Redesigning a nanobody against a NarL/FixJ family response regulator

The target was a DNA-binding NarL/FixJ family response regulator from Nocardioides.

Target sequence: MATATIPAQPIQLTRTPEPATVPGRREVKLTPREADVLTLLAMGRSNAEIAEELFVSICTVKSHVRRLLTKMNRRDRLQLVVTAYTSGFMGERAVAPRPQHACHCAA

Starting nanobody, numbered sequentially along the chain: QVQLQESGGGLVQPGGSLRLSCAASGSTSNFHRMGWYRQAPGKQRELVAAIYLFGSTNYADSVKGRFTISRDNAKNTVYLQMNSLKPEDTAVYYCTARDAYTGRTYWGQGTQVTVSS

Structure prediction before any mutation:
């Protein structure tokens, strides 16, 4: 019954040396670059925008997203965003994602 | 509101070292990206180094192994340690800070670095 009722285990994301551990949660350790990608992804940035922000190719960003999907055992990008907020990864700066137009639209 | 205050520029001989500092004020949160650009006379402004909130970094190929970027999130400050300086490093160095929530990039006024005998 456990495999039928929980398609993905709750996870605890670790981006510091002292992760918070919750009983029944699987610990997932992120590299600094993976954490930066997840942050931008959770703020609603596209792969192209993340590539520009990090000064890397879009192919590199896609590789990081693929690694995130695997590490976090999630099926798609939306699930990564949800997990970033529900796990507490976004922390005290976890404000509702700002409209992307406010970031890219002149005035 | 947000102001970037650069320091540490100057004149230095080839092979010498300088450390640039840039403190950001007027912000209630840490910037996702802080970094340094430079512009030499007659050239386009170029990225020198960037550092992200969780410590990942990027460097221009021309400075890899000689420059080290670091940040102190508690002080909202970014540093650039510049070693083994060459005449081609002569430029105005600009501090930058980027707020990922708004997409806004802030720039300092620039500090002159001159590497000359």
């Amino acid at each position: 019954m456990a495999t039928a009722t929980i398609p993905a285990q709750p996870i605890q994301l670790t981006r510091t040396p002292e992760p918070a551990t919750v009983p029944g949660r699987r610990e997932v350790k992120l590299t600094p670059r993976e954490a930066d990608v997840l942050t931008l992804l959770a703020m609603g940035r596209s792969n192209a925008e993340i590539a520009e922000e990090l000064f890397v190719s879009i192919c590199t960003v896609k590789s990081h997203v693929r690694r995130l999907l695997t590490k976090m055992n999630r099926r798609d990008r939306l699930q990564l965003v949800v997990t970033a907020y529900t796990s507490g990864f976004m922390g005290e700066r976890a404000v509702a994602p700002r409209p992307q137009h406010a970031c890219h639209c002149a005035a | 509101q947000v102001q970037l205050q650069e320091s540490g520029g100057g004149l230095v001989q080839p092979g010498g070292s300088l450390r640039l500092s840039c403190a950001a004020s007027g912000s209630t949160s840490n910037f996702h990206r802080m970094g340094w650009y430079r512009q030499a006379p007659g050239k386009q402004r170029e990225l020198v180094a960037a550092i992200y909130l969780f410590g990942s970094t990027n460097y221009a190929d021309s400075v890899k192994g000689r420059f080290t970027i670091s940040r102190d999130n508690a002080k909202n400050t970014v540093y650039l340690q510049m070693n083994s300086l060459k005449p081609e490093d002569t430029a105005v160095y600009y501090c930058t800070a980027r707020d990922a929530y708004t997409g806004r990039t802030y720039w300092g006024q620039g500090t002159q670095v001159t590497v000359s005998s």

Every structure and binding effect described here was predicted by computation rather than measured.

1. We began with p.Arg33Tyr in CDR1, where the binder's arginine hydrogen-bonded to the backbone of target Glu53 and lay against target Phe55. Once tyrosine was introduced, the predicted interaction weakened sharply. No reliable bound arrangement emerged, perhaps because a rigid, neutral ring could not replace a flexible cation beside a glutamate. The starting design remained the incumbent, our best so far.

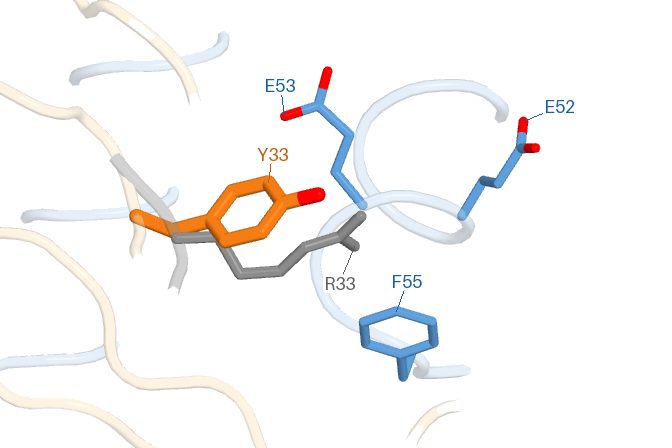
The change p.Arg33Tyr near target Glu53 and Phe55, with the old side chain gray, the new one orange and target residues blue. These views use one predicted model apiece and draw its polar contacts as dashes; the discussion ignores those that don't recur across predictions.

2. Next came p.Gly103Arg in CDR3, where glycine only grazed target Arg45. After this change, the binder showed a predicted gain in affinity and became the incumbent. The arginine formed a salt bridge with target Glu49 and packed against Arg45, apparently outweighing the repulsion between like charges. Elsewhere, the backbone of binder Leu53 gained a hydrogen bond to target Asp36, while binder Tyr101 lost its bond to the backbone of target Arg93.

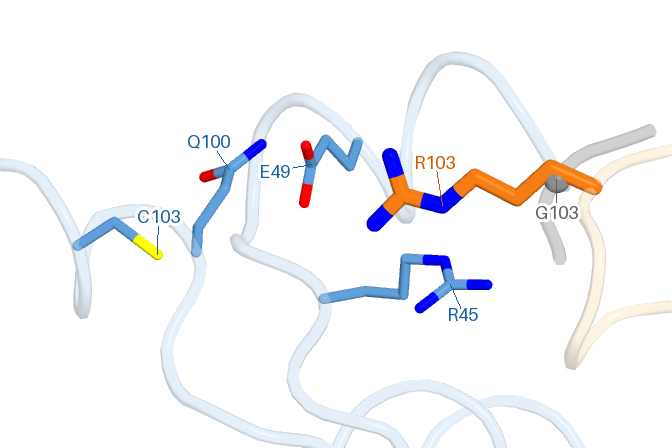
The change p.Gly103Arg beside target Arg45 and Glu49.

3. This candidate paired p.Tyr52Asp in CDR2 with p.Arg98Lys in CDR3. The tyrosine rested against target Asp36, Glu53 and Leu54 and hydrogen-bonded to the Glu53 backbone, while the arginine formed a salt bridge with Glu53. The variant behaved in the model as a severely compromised binder and was dropped. Its placement was uncertain. Aspartate between acidic residues was a plausible cause, but the lysine could also have contributed.

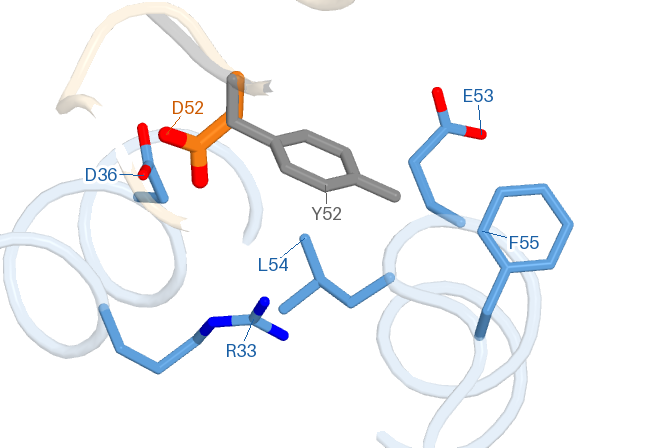
The change p.Tyr52Asp, laid onto the earlier design's pose, near target Asp36, Glu53 and Leu54.

4. With p.Tyr52Lys, that same ring against target Asp36, Glu53 and Leu54 was replaced on its own. Following the change, predicted binding was greatly reduced, and the incumbent stayed. The model found no convincing complex. A positive charge might have suited the acidic neighbors, so the result suggested that the tyrosine's shape and hydrogen bond mattered more.

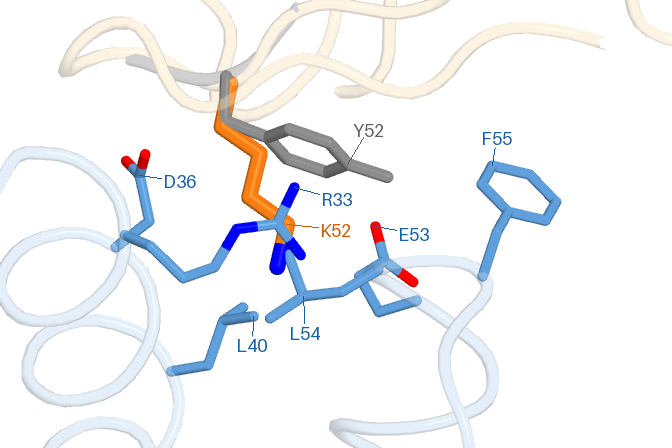
The change p.Tyr52Lys, laid onto the earlier design's pose, near target Asp36, Glu53 and Leu54.

5. We turned to p.Phe54Leu in CDR2, where phenylalanine contacted target Arg15, Ala35, Asp36 and Phe89, and its backbone hydrogen-bonded to Asp36. Set against the incumbent, this variant's predicted binding was inferior, and it was discarded. Leucine still touched Arg15 and Ala35, with a backbone bond to Arg15, but no longer reached Asp36 or Phe89. Binder Leu53 also lost its bond to Asp36, and binder Ser56 its packing against target Arg33. A flat ring probably fitted here better than a branched chain.

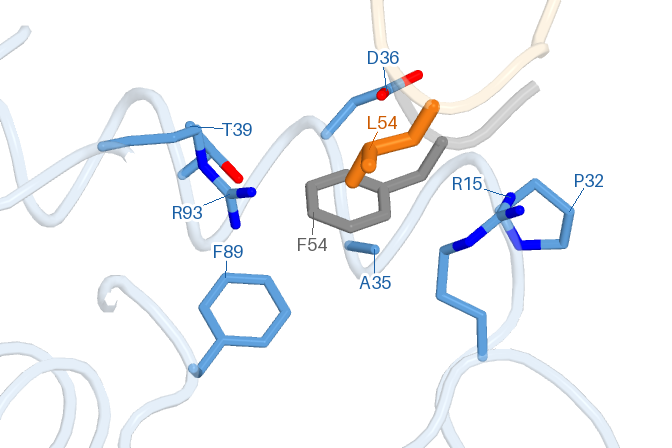
The change p.Phe54Leu among target Arg15, Ala35, Asp36 and Phe89.

6. Here p.Arg33Lys accompanied p.Tyr52Arg. In the incumbent, binder Arg33 held target Glu53 by a salt bridge and a bond to its backbone, and touched target Phe55; binder Tyr52 lay against target Asp36, Glu53 and Leu54. Once both changes were introduced, the modelled interaction weakened drastically, and neither was kept. No trustworthy pose remained. Both disturbed the hold on Glu53, though this candidate could not separate their effects.

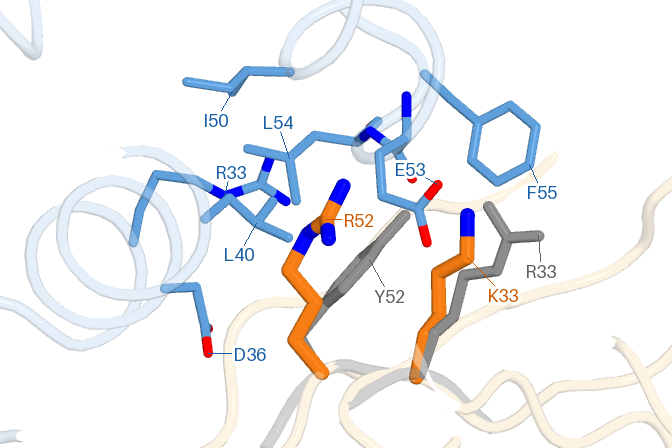
The changes p.Arg33Lys and p.Tyr52Arg, laid onto the earlier design's pose, near target Asp36, Glu53 and Phe55.

7. The change p.Tyr101Phe removed a hydroxyl from a CDR3 residue that by now only brushed target Met43 and Arg45. Afterward, the binder showed approximate parity in predicted affinity with the incumbent, which kept its place. Phenylalanine settled against target Ala96 and Pro97. The hydroxyl seemed dispensable, and the new packing brought no evident benefit.

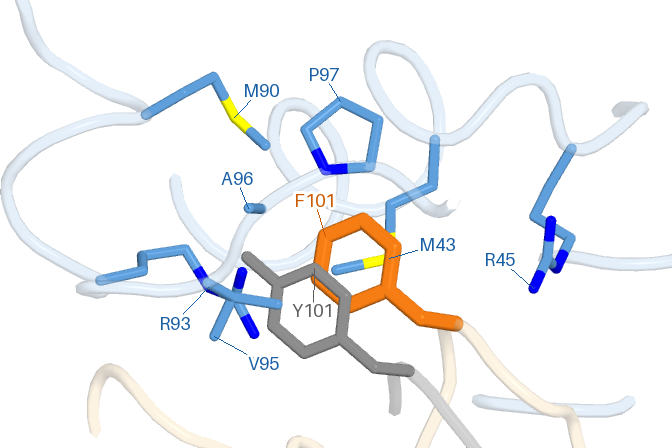
The change p.Tyr101Phe near target Met43, Arg45, Ala96 and Pro97.

8. Another candidate combined p.His32Lys in CDR1 with p.Ser56Glu in CDR2. The histidine touched target Leu40 and hydrogen-bonded to target Glu53. The serine sat against target Pro32 and Arg33, hydrogen-bonding to that arginine and to target Asp36. This variant behaved as a badly compromised binder in the prediction and was set aside. It could not be placed with confidence. Losing the histidine's fit, bringing an acid near Asp36, or both might have been responsible.

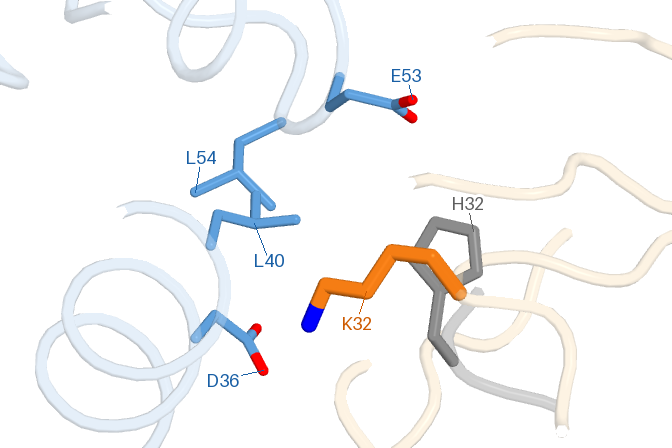
The change p.His32Lys near target Leu40 and Glu53.

9. With p.Tyr52Asn, a small neutral amide replaced the ring lying against target Asp36, Glu53 and Leu54. Following this change, computed binding was steeply reduced, leaving the incumbent in place. No dependable binding mode appeared. Asparagine could donate hydrogen bonds, but was probably too short to reproduce the tyrosine's packing or reach the Glu53 backbone.

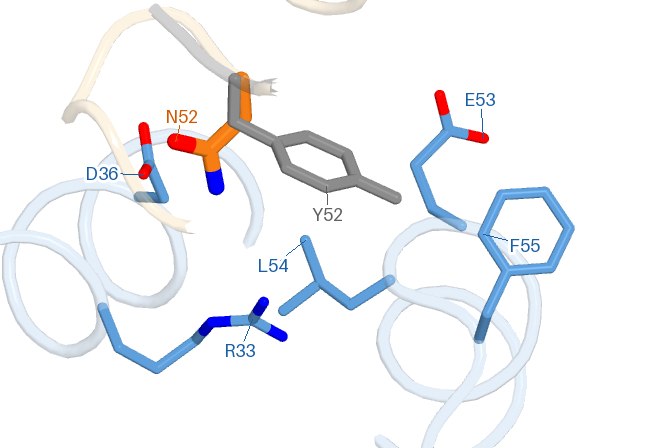
The change p.Tyr52Asn, laid onto the earlier design's pose, near target Asp36, Glu53 and Leu54.

10. Then p.Tyr52Arg was tried alone, again replacing the tyrosine that bonded to the backbone of target Glu53. Compared with the incumbent, its predicted binding was far inferior, and it was rejected. Its pose was unresolved. This change could therefore have accounted for candidate 6 by itself. Every replacement tried here had fared badly, pointing to a need for tyrosine's particular geometry.

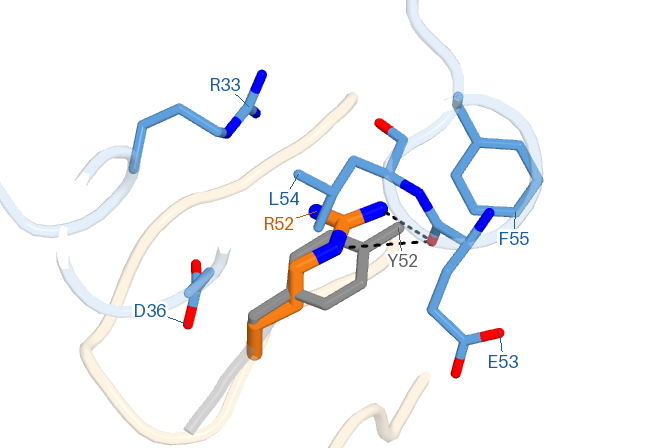
The change p.Tyr52Arg near target Asp36, Glu53 and Leu54.

11. Likewise, p.Ser56Glu was taken singly, replacing the serine that hydrogen-bonded to target Arg33 and Asp36. Once it was introduced, the predicted interaction weakened, and the incumbent stood. Glutamate formed a salt bridge with target Arg33, and binder Phe54 gained contact with target Pro32. However, binder residues 53, 54 and 56 lost their bonds to Asp36, as did binder Asn58 to target Arg33. The larger, acidic side chain apparently disrupted this network. The steeper predicted loss in candidate 8 suggested that p.His32Lys had added damage there.

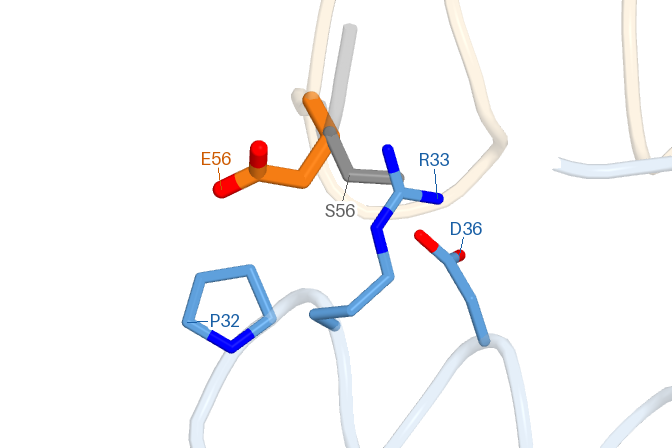
The change p.Ser56Glu beside target Pro32, Arg33 and Asp36.

12. Next door, p.Thr57Lys altered a CDR2 residue that bonded to target Arg33 through its backbone. After the change, expected affinity was roughly level with that of the incumbent, which was retained. Lysine made only glancing contact with that arginine, so neither the threonine side chain nor its backbone bond seemed essential.

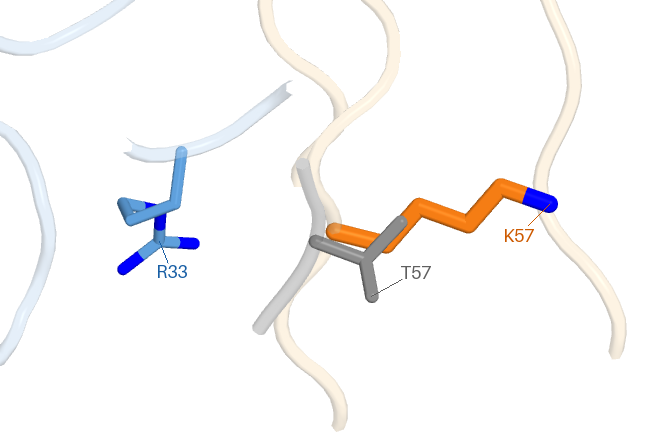
The change p.Thr57Lys near target Arg33.

13. This candidate joined p.Leu53Gly in CDR2 to p.Tyr101Asp in CDR3. The leucine bonded to target Asp36 through its backbone, and the tyrosine skimmed target Met43 and Arg45. The variant behaved as an improved binder in the model and became the incumbent. Glycine preserved the backbone bond, while aspartate lightly touched target Met43, Arg45 and Arg93. These contacts did not explain the gain. An acid near arginines or a more flexible loop might have helped, but neither change was tested alone.

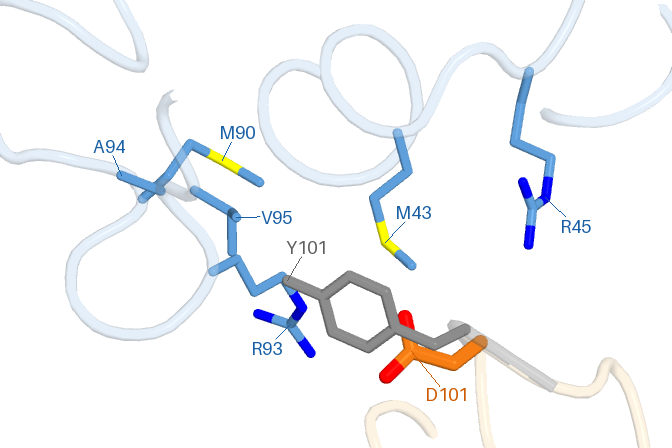
The change p.Tyr101Asp near target Met43, Arg45 and Arg93.

14. We then met p.Asn58Tyr in CDR2 together with p.Arg103Gln in CDR3. The asparagine hydrogen-bonded to target Arg33 and the backbone of target Leu54, and the arginine paired with target Glu49. Following these changes, predicted binding was heavily reduced, and both were abandoned. Tyrosine merely leaned on target Phe55, and glutamine on target Arg45. Packing seemed a poor substitute for the lost hydrogen bonds and salt bridge, though each change's share was unknown.

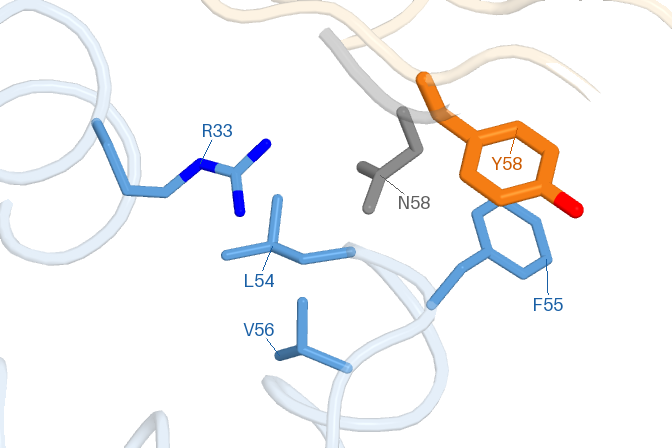
The change p.Asn58Tyr near target Arg33, Leu54 and Phe55.

15. With p.Phe54His, we returned to the ring lodged among target Arg15, Ala35, Asp36 and Phe89. Set against the incumbent, the variant's predicted binding was superior, and it took over. Histidine kept that packing and the backbone bonds to Arg15 and Asp36, and added a hydrogen bond to target Thr39. Binder Asp101 also gained a salt bridge with target Arg93. Unlike leucine, histidine offered a flat ring with polar atoms, which probably suited this partly polar site.

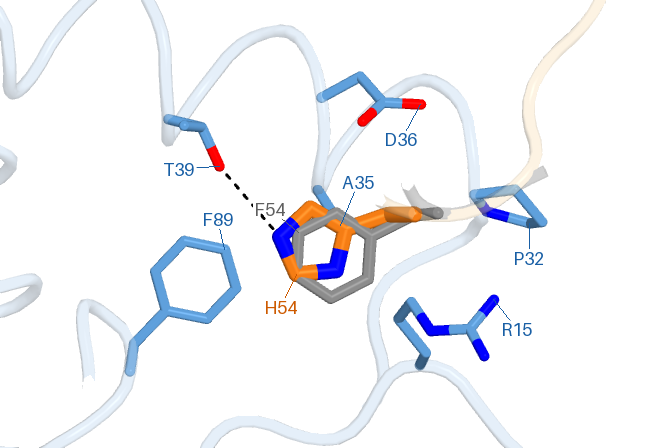
The change p.Phe54His among target Arg15, Asp36, Thr39 and Phe89.

16. Here p.Ala50Phe in CDR2 came with p.Arg98His in CDR3. The alanine touched target Phe55, and the arginine made its salt bridge with target Glu53. Once the pair was introduced, the computed interaction weakened severely, so the incumbent held. The model gave no credible docking. Phenylalanine might have crowded Phe55, and the shorter, mostly neutral histidine might have lost the salt bridge; the effects were not separated.

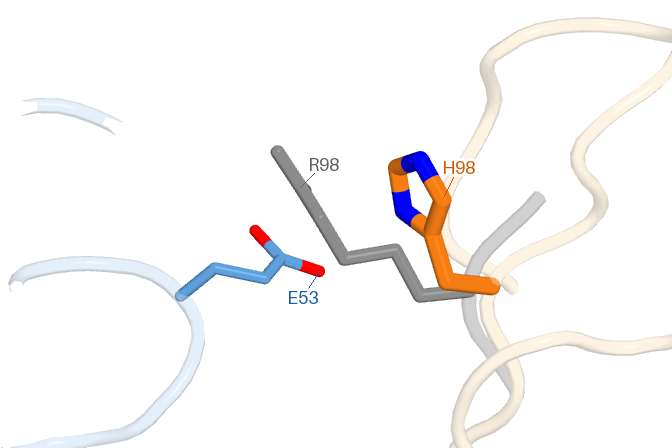
The change p.Arg98His, laid onto the earlier design's pose, near target Glu53.

17. The change p.Ala100Leu enlarged a CDR3 residue that touched target Met43 and bonded through its backbone to target Arg45. After it, the binder showed a predicted gain in affinity and became the incumbent. Leucine retained those contacts and also reached target Thr39 and Arg93, probably filling space that alanine had left open.

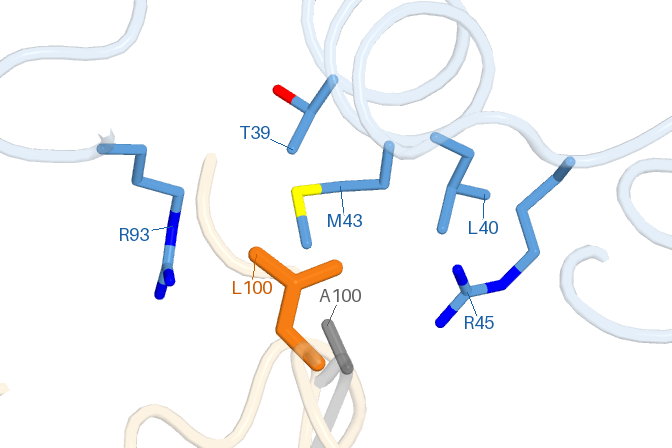
The change p.Ala100Leu among target Thr39, Met43, Arg45 and Arg93.

The best design overall carried p.Leu53Gly, p.Phe54His, p.Ala100Leu, p.Tyr101Asp and p.Gly103Arg. Its interface was modelled with confidence, and its predicted binding far exceeded that of the starting nanobody.

Final sequence: QVQLQESGGGLVQPGGSLRLSCAASGSTSNFHRMGWYRQAPGKQRELVAAIYGHGSTNYADSVKGRFTISRDNAKNTVYLQMNSLKPEDTAVYYCTARDLDTRRTYWGQGTQVTVSS

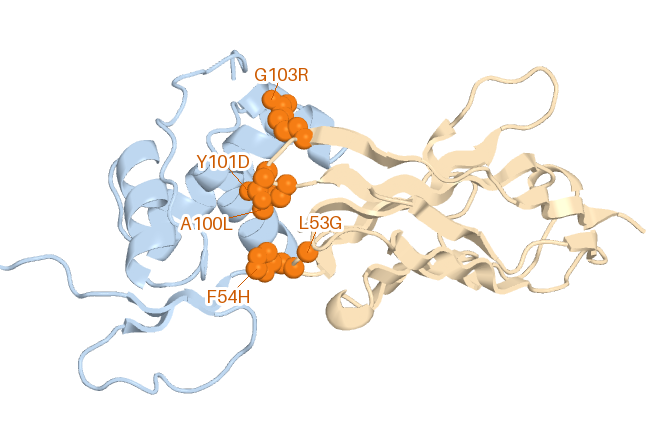
The whole final complex, with the target pale blue, the binder pale orange and side chains that differ from the start as orange spheres.

So what did this target want? Around its helical Asp36 and Glu53, the predictions favored keeping binder Tyr52 and Arg33. They also supported the binder's His32 and Arg98 facing Glu53, and a small Ala50 against target Phe55, though these were changed only in pairs. Along CDR2, they favored a polar ring at position 54, reaching target Thr39 and Phe89, and compact hydrogen-bonding side chains at 56 and, less certainly, 58, beside target Arg33.

In CDR3, they favored a larger hydrophobic residue at 100 against target Met43, and arginine at 103 to meet target Glu49. Aspartate at 101, facing target Arg93, was supported only together with glycine at 53, while position 57 tolerated lysine. The predictions argued against tyrosine at binder position 33, charged or short replacements for Tyr52, leucine at 54, and glutamate at 56, where a new salt bridge came at the expense of the hydrogen bonds around target Asp36.